# Mutations of a nanobody designed against a Tox-ART-HYD1 domain-containing protein

The target was a Tox-ART-HYD1 domain-containing protein from Pseudomonadota.

Target sequence: MSCGSTKEELTTRVRHYTNRKGSNAIRESGVIKTHDNNRVYVEAANKKPLNQLDAETKYQIKRGRGRDYVGIDVPNSKLEWVKNPRYGTEELTVKGDIPLTNPGIVQRR

Starting nanobody, numbered sequentially along the chain: EVQLVESGGGLVQAGESLRLSCAASGSTGGILIMGWYRQPPGKQREGVAAINSGGGARYAESVKGRFAISKANAKNTVYLQMNSLRPEDTAVYYCKVLGTLNEYWGQGTQVTVSS

This is the structural model for those sequences.
């Protein structure tokens, strides 16, 4: 097995939406932490970020948590699609906390 | 391509109700979100409410508890029920559809709430 460095594994640029408290905590800690379900919810960053209302509606995230976002590179092996049991939609996730790789933290008004 | 037809705007008194409708037609298979935005006189356009394909809704804080968004599943039509209207709700209301490739906007319908 190779040493597992990022040079040997393909990555995907992803975006995580959060509130101001969350984006501040991420900037300060250098990690996006999970809370309840041991997953971090993300989207592929191949299109423009959604505005707050659209992000909160598309992903059914708590009001205010679509305000800010963090772009990061994540190894493809850590990405997993899961089904939302309430709405039946597919959601892209990362298992466990995400250490920041090449981060772009955007705090929006 | 998606075409949007809005209806239901008008002049009402404060405290009254109004229901907006927006029907989407055309290439509607890729619709992710249908929603409402408004532009008050002299102000920037702001989000009001939106609903995803599975029926999950979100609201701006200023309208939560007074407005309700819903959709007719088979008709690609979204509704905004506006209760307890206030003069500050006066605005041009725009329907928006977010698709997989593009977003689409209606032409707007005027809502005027007199005190």
């Amino acid at each position: 097995m190779s040493c597992g460095s990022t040079k040997e594994e393909l990555t995907t640029r992803v975006r995580h939406y959060t509130n101001r408290k969350g984006s501040n905590a991420i900037r300060e800690s250098g990690v996006i932490k999970t809370h309840d379900n041991n997953r971090v919810y993300v989207e592929a960053a191949n299109k423009k970020p959604l505005n707050q209302l659209d992000a909160e509606t598309k992903y059914q995230i708590k009001r205010g948590r679509g305000r800010d976002y963090v772009g990061i590179d994540v190894p493809n092996s850590k990405l997993e699609w899961v089904k939302n049991p309430r709405y039946g939609t597919e959601e892209l996730t990362v298992k466990g906390d995400i250490p920041l790789t090449n981060p772009g933290i955007v705090q929006r008004r | 391509e998606v075409q949007l037809v809005e209806s239901g705007g008008g002049l009402v008194q404060a405290g009254e109700s109004l229901r907006l409708s927006c029907a989407a037609s055309g290439s509607t298979g890729g619709i992710l979100i249908m929603g409402w935005y408004r532009q008050p006189p002299g102000k920037q356009r702001e989000g009001v409410a939106a609903i995803n394909s599975g029926g999950g809704a979100r609201y701006a804080e200023s309208v939560k508890g007074r407005f309700a968004i819903s959709k007719a599943n088979a008709k690609n039509t979204v509704y905004l029920q506006m209760n307890s209207l206030r003069p500050e709700d006066t605005a041009v209301y725009y329907c928006k559809v977010l698709g997989t490739l593009n977003e689409y906007w209606g032409q707007g319908t005027q809502v005027t709430v007199s005190s």

All structures and changes in binding were computed predictions, and none was measured in the laboratory.

1. The first candidate changed binder Leu32 to Glu in CDR1 and Ala57 to Gln in CDR2, and was predicted to improve binding. Leu32 had only grazed target Lys58, whereas Glu32 formed a salt bridge with it. Binder residue 57 stayed in marginal contact with target Gln60. The new charge pair was the likelier source of the gain, although this candidate did not separate the mutations. Both were carried forward, giving a new parent sequence.

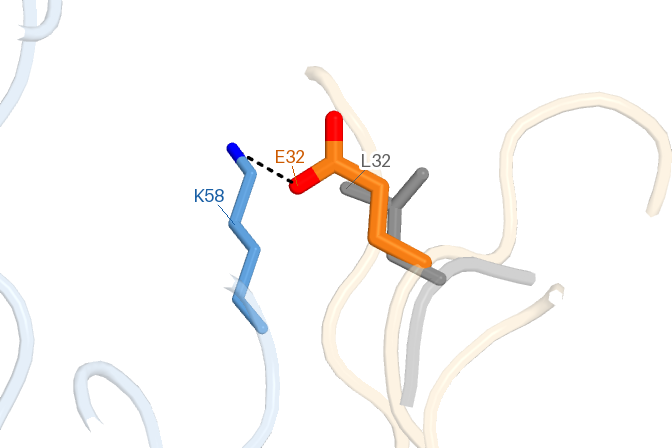
Binder Leu32 to Glu beside target Lys58, with the old side chain in gray, the new one in orange and the target in blue. Throughout, dashed lines are the polar contacts of just the one model drawn; only those that persist from model to model count as bonds in the text.

2. With binder Ile33 changed to Val in CDR1, computed binding went up. Isoleucine had rested against Asp54, Thr57 and Lys58 on a target helix, and valine, one carbon smaller, kept the latter two contacts. Meanwhile, binder Glu32 gained packing against target Lys58, and binder Leu98 against target Leu50 and Asp54. The smaller side chain may have let its neighbours settle closer. Val33 joined the parent sequence.

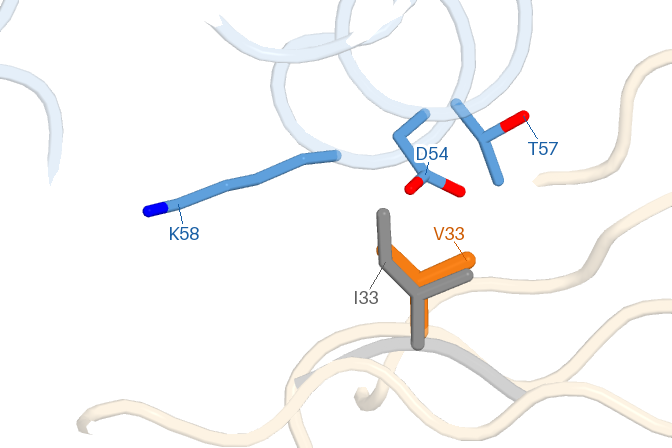
Binder Ile33 to Val, with target Asp54, Thr57 and Lys58.

3. Mutating binder Glu32 to Lys in CDR1 and Gly55 to Arg in CDR2 gave a large predicted loss. The salt bridge and packing with target Lys58 disappeared, and Lys32 instead hydrogen-bonded to the backbone of target Glu90. Gly55 had brushed target Tyr87, while Arg55 found no stable partner. Added positive charge probably suited this lysine-bearing surface poorly, but neither mutation was tested alone. The parent sequence was kept.

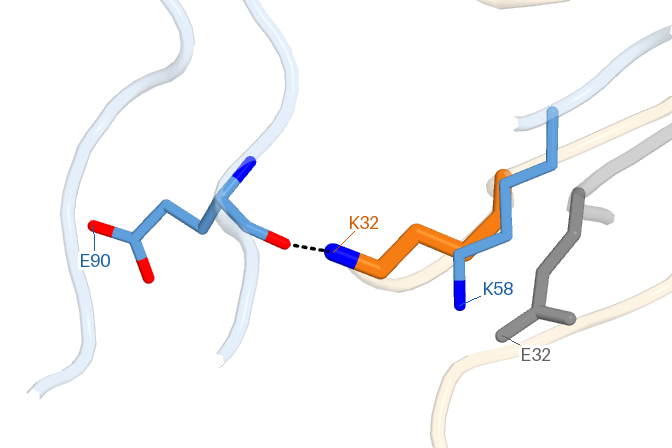
Binder Glu32 to Lys, with target Lys58 and Glu90.

4. The predicted effect of binder Arg58 to Thr, in CDR2, was about neutral. Arginine had lain along target Glu56, Thr57 and Gln60, hydrogen-bonding to the Gln60 side chain and the backbone of Gln60 and Ile61. Threonine instead contacted target Leu53, Thr57 and Arg63, with a hydrogen bond to Thr57. Target Arg63 also lost its salt bridge with binder Glu61 and its like-charge proximity to binder Lys64. These changes may have cancelled, and the mutation was not retained.

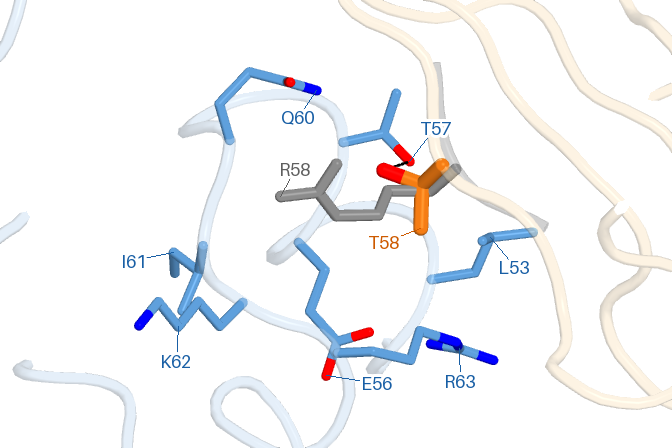
Binder Arg58 to Thr, with target residues including Leu53, Thr57, Gln60 and Arg63.

5. Reverting binder Gln57 to Ala in CDR2 left computed binding essentially unchanged. Either residue scarcely reached target Gln60, although with alanine the backbone of binder Gly56 gained a hydrogen bond to it. This suggested that Glu32 had supplied the predicted gain in candidate 1. The parent sequence kept Gln57.

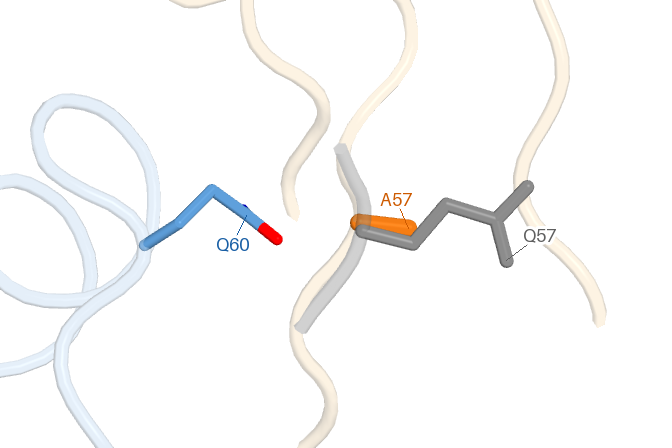
Binder Gln57 to Ala beside target Gln60.

6. A candidate combining binder Gly56 to Ile and Arg58 to Thr, both in CDR2, was inferior by the score. Glycine had made only glancing contacts, whereas Ile56 pressed against target Gln60 and Tyr87. Thr58 exchanged the arginine network for contact with target Leu53 and a hydrogen bond to target Thr57. Since Thr58 alone had been neutral, the loss pointed to Ile56, at least in this pairing. A branched side chain may have strained the loop despite adding contacts. Neither mutation was kept.

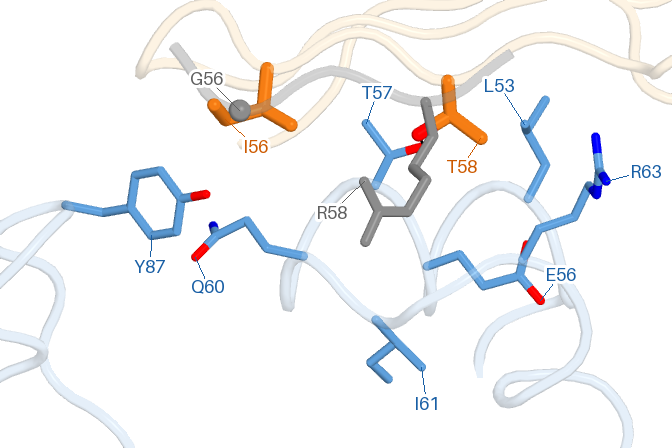
Binder Gly56 to Ile and Arg58 to Thr, with target residues including Leu53, Thr57, Gln60 and Tyr87.

7. Binder Asn52 to Thr, in CDR2, was predicted to impair binding. Asparagine had hydrogen-bonded to the backbone of target Thr57 and Lys58. Threonine still lay against Thr57 but made neither bond, probably because its shorter side chain could not reach the helix backbone as the amide did. Asn52 remained.

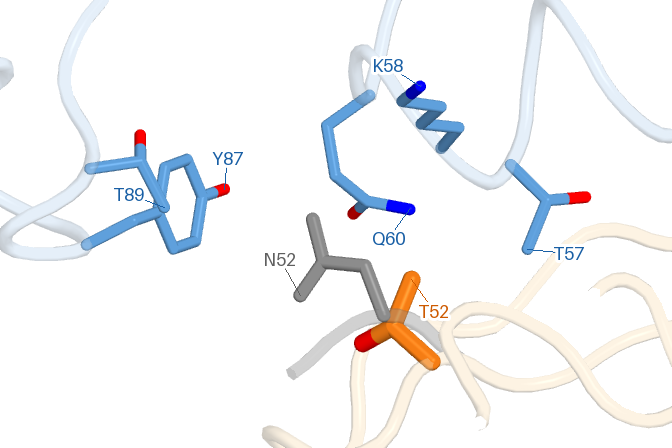
Binder Asn52 to Thr, with target residues including Thr57, Lys58 and Gln60.

8. Changing binder Arg58 to Gly and Tyr59 to Phe in CDR2 produced no clear predicted gain or loss. Gly58 gave up the arginine network and only skimmed target Leu53 and Thr57, while binder residue 59 stayed peripheral. Elsewhere, binder Tyr37 gained packing with target Asn51, binder Glu61 did so with target Arg63, and the backbone of binder Gln57 hydrogen-bonded to target Gln60. These contacts may have compensated. The parent sequence stood.

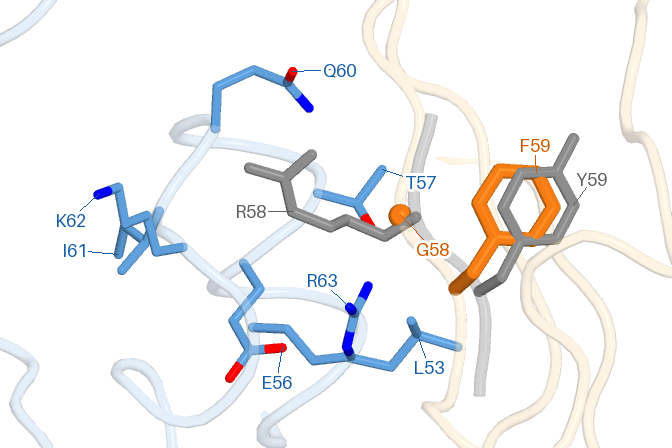
Binder Arg58 to Gly and Tyr59 to Phe, with target residues including Leu53, Thr57, Gln60 and Arg63.

9. When binder Arg58 was mutated to Tyr, computed binding went down. Tyrosine preserved the packing against target Glu56, Thr57 and Gln60 and hydrogen-bonded to the backbone of Glu56 and Ile61, but lost the bonds to Gln60. Threonine and glycine had also given up those bonds and the positive charge without a clear penalty, so the contacts did not explain the result. The rigid ring may have been harder to accommodate. It was not carried forward.

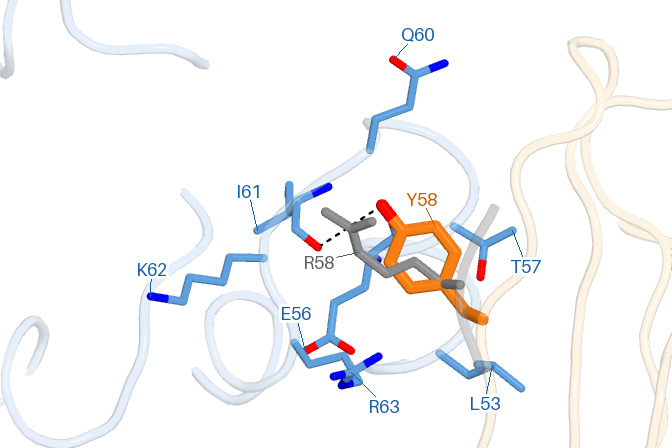
Binder Arg58 to Tyr, with target residues including Glu56, Thr57, Gln60 and Ile61.

10. Binder Thr100 to Leu, in CDR3, was level with the parent sequence by the score. Both residues hydrogen-bonded to target Lys47 through their own backbone, which probably explained why exchanging a polar side chain for this hydrophobic one mattered little. Thr100 was retained.

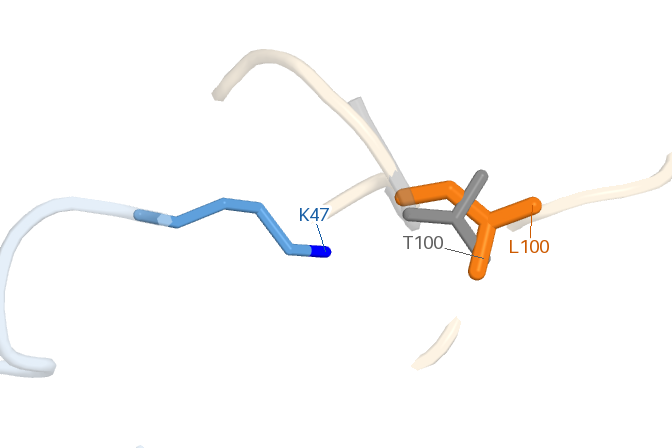
Binder Thr100 to Leu beside target Lys47.

11. For binder Glu32 to Tyr in CDR1 with Leu101 to Pro in CDR3, the predicted effect was strongly negative. Tyr32 still lay against target Lys58 but could not form the salt bridge. Pro101, like leucine, hardly contacted target Lys47, yet the nanobody shifted on the target and binder Thr100 lost its backbone hydrogen bond to that lysine. The missing charge, a loop constrained by proline, or both could have been responsible. Both mutations were discarded.

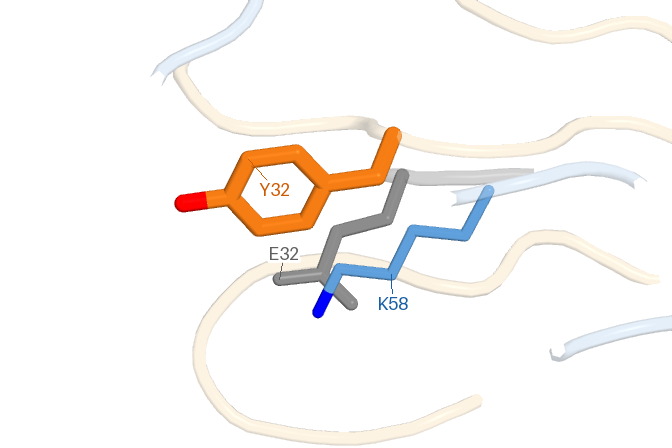
Binder Glu32 to Tyr beside target Lys58.

12. Binder Arg58 to Leu in CDR2 and Glu103 to Ile in CDR3 were together predicted to impair binding severely. The complex could not be modelled reliably, so no new contacts could be assigned. In the parent sequence, Glu103 formed a salt bridge with target Lys48, while also lying near the like charge of target Asp54. Hydrophobic replacements could supply neither that bridge nor the arginine's hydrogen bonds, but each mutation's share of the loss was unknown. Neither was adopted.

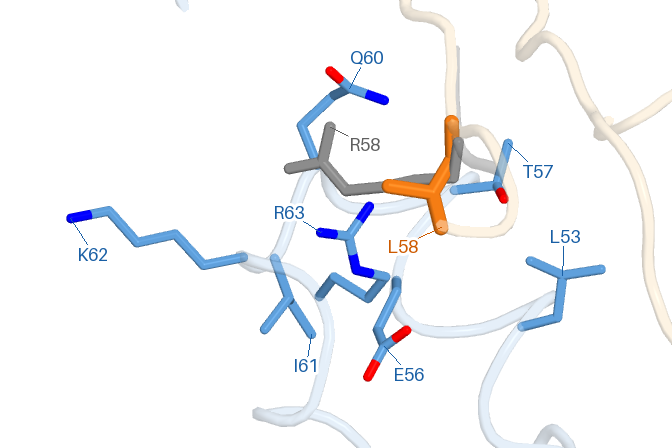
Binder Arg58 to Leu, with target residues including Glu56, Thr57, Gln60 and Ile61.

13. Pairing binder Gln57 to Ala in CDR2 with Leu101 to Ser in CDR3 had little predicted effect. The two positions remained at the fringe of target Gln60 and Lys47, respectively, and the backbone of binder Gly56 again gained its hydrogen bond to target Gln60. Neither side chain appeared to contribute much, and the parent sequence was unchanged.

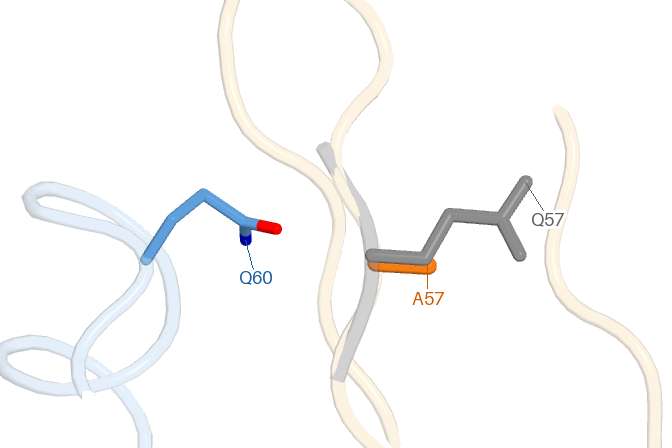
Binder Gln57 to Ala, with target Gln60.

14. With binder Arg58 to Tyr in CDR2 and Thr100 to Ile in CDR3, computed binding went down sharply. Tyr58 made the same contacts as in candidate 9, and Ile100 kept the backbone hydrogen bond to target Lys47. The loss exceeded that with tyrosine alone, suggesting an added cost from isoleucine in this combination, although leucine had been tolerated there. The contacts offered no reason for the difference. The candidate was dropped.

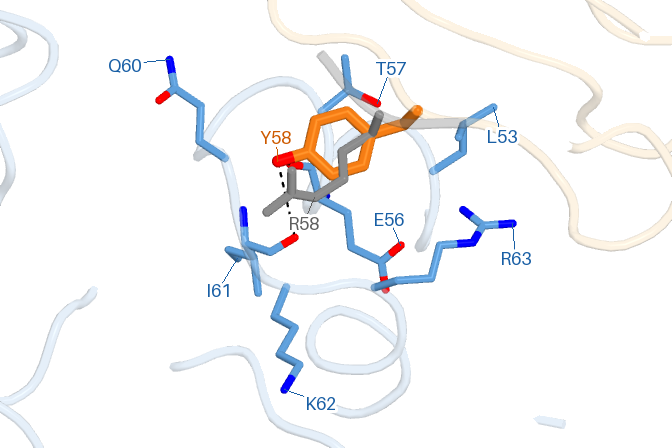
Binder Arg58 to Tyr among target residues including Glu56, Gln60 and Ile61.

15. After binder Leu101 was changed to Asp in CDR3, computed binding held steady. Aspartate turned a faint contact with target Lys47 into a salt bridge. A charge pair at the edge of an interface may gain little over contact with water, which would fit the tolerance of leucine, serine and aspartate here. The parent sequence kept Leu101.

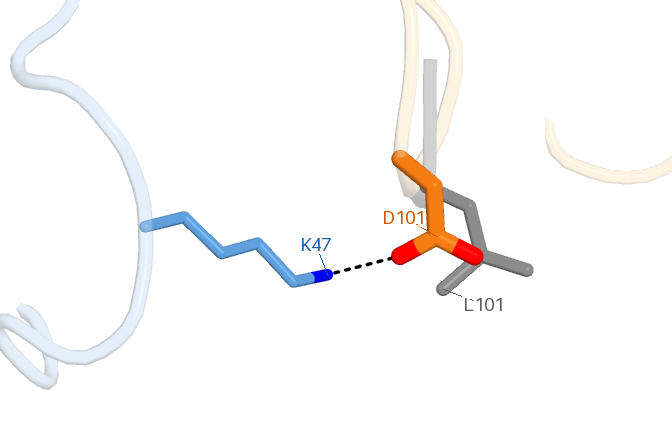
Binder Leu101 to Asp beside target Lys47.

16. The candidate carrying binder Lys96 to His and Leu98 to Ser, both in CDR3, was far inferior by the score. Lys96 had formed a salt bridge with target Asp54, and Leu98 had rested against target Leu50 and Asp54. The nanobody moved, with His96 hydrogen-bonding to target Arg13 and Ser98 to the backbone of target Pro103. Binder Glu61 and Thr100 lost their links to target Arg63 and Lys47, respectively. The original pair probably helped anchor CDR3, though their roles were not separated. Both mutations were rejected.

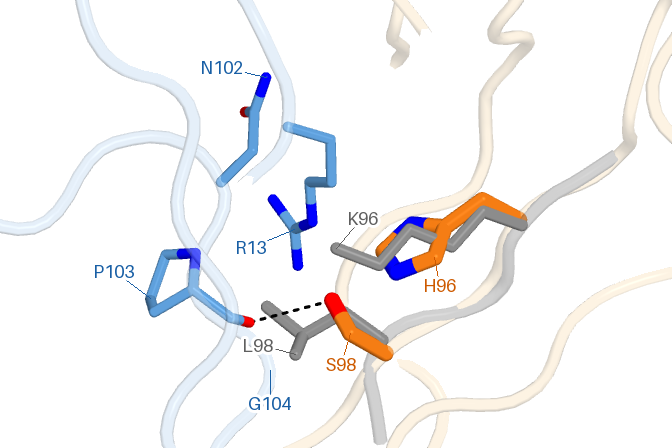
Binder Lys96 to His and Leu98 to Ser, with the old binder laid onto the new pose beside target Arg13, Asn102, Pro103 and Gly104.

The best design overall was candidate 2, which carried binder Leu32 to Glu, Ile33 to Val and Ala57 to Gln. It showed a large predicted gain over the starting nanobody, and its interface was modelled with confidence.

Final sequence: EVQLVESGGGLVQAGESLRLSCAASGSTGGIEVMGWYRQPPGKQREGVAAINSGGGQRYAESVKGRFAISKANAKNTVYLQMNSLRPEDTAVYYCKVLGTLNEYWGQGTQVTVSS

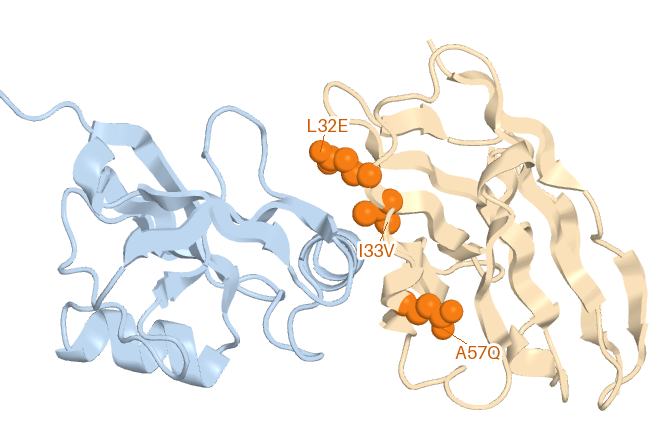
The final complex, with the target in pale blue, the binder in pale orange and the side chains that differ from the start as orange spheres.

The predictions favored a binder that matched the charges on and around the target helix spanning Leu53 to Lys58. The best-supported choices were an acidic residue at binder position 32 facing target Lys58, a compact valine at 33, and an asparagine at 52 reaching the target backbone. Binder Lys96 and Leu98 were favored as a pair, placing positive charge at target Asp54 and a hydrophobic side chain at target Leu50. Binder Tyr37 and Ala50 also contacted the helix, while binder Glu61 and Glu103 paired with target Arg63 and Lys48, but none of these was mutated alone.

Binder positions 57, 100 and 101 tolerated some variation, and position 58 accepted arginine, threonine or, alongside Phe59, glycine. The predictions disfavored binder Thr52 and Tyr58 individually. They also disfavored combinations that removed binder Glu32, Glu103 or the Lys96 and Leu98 pair, or that introduced Arg55, Ile56, Ile100 or Pro101.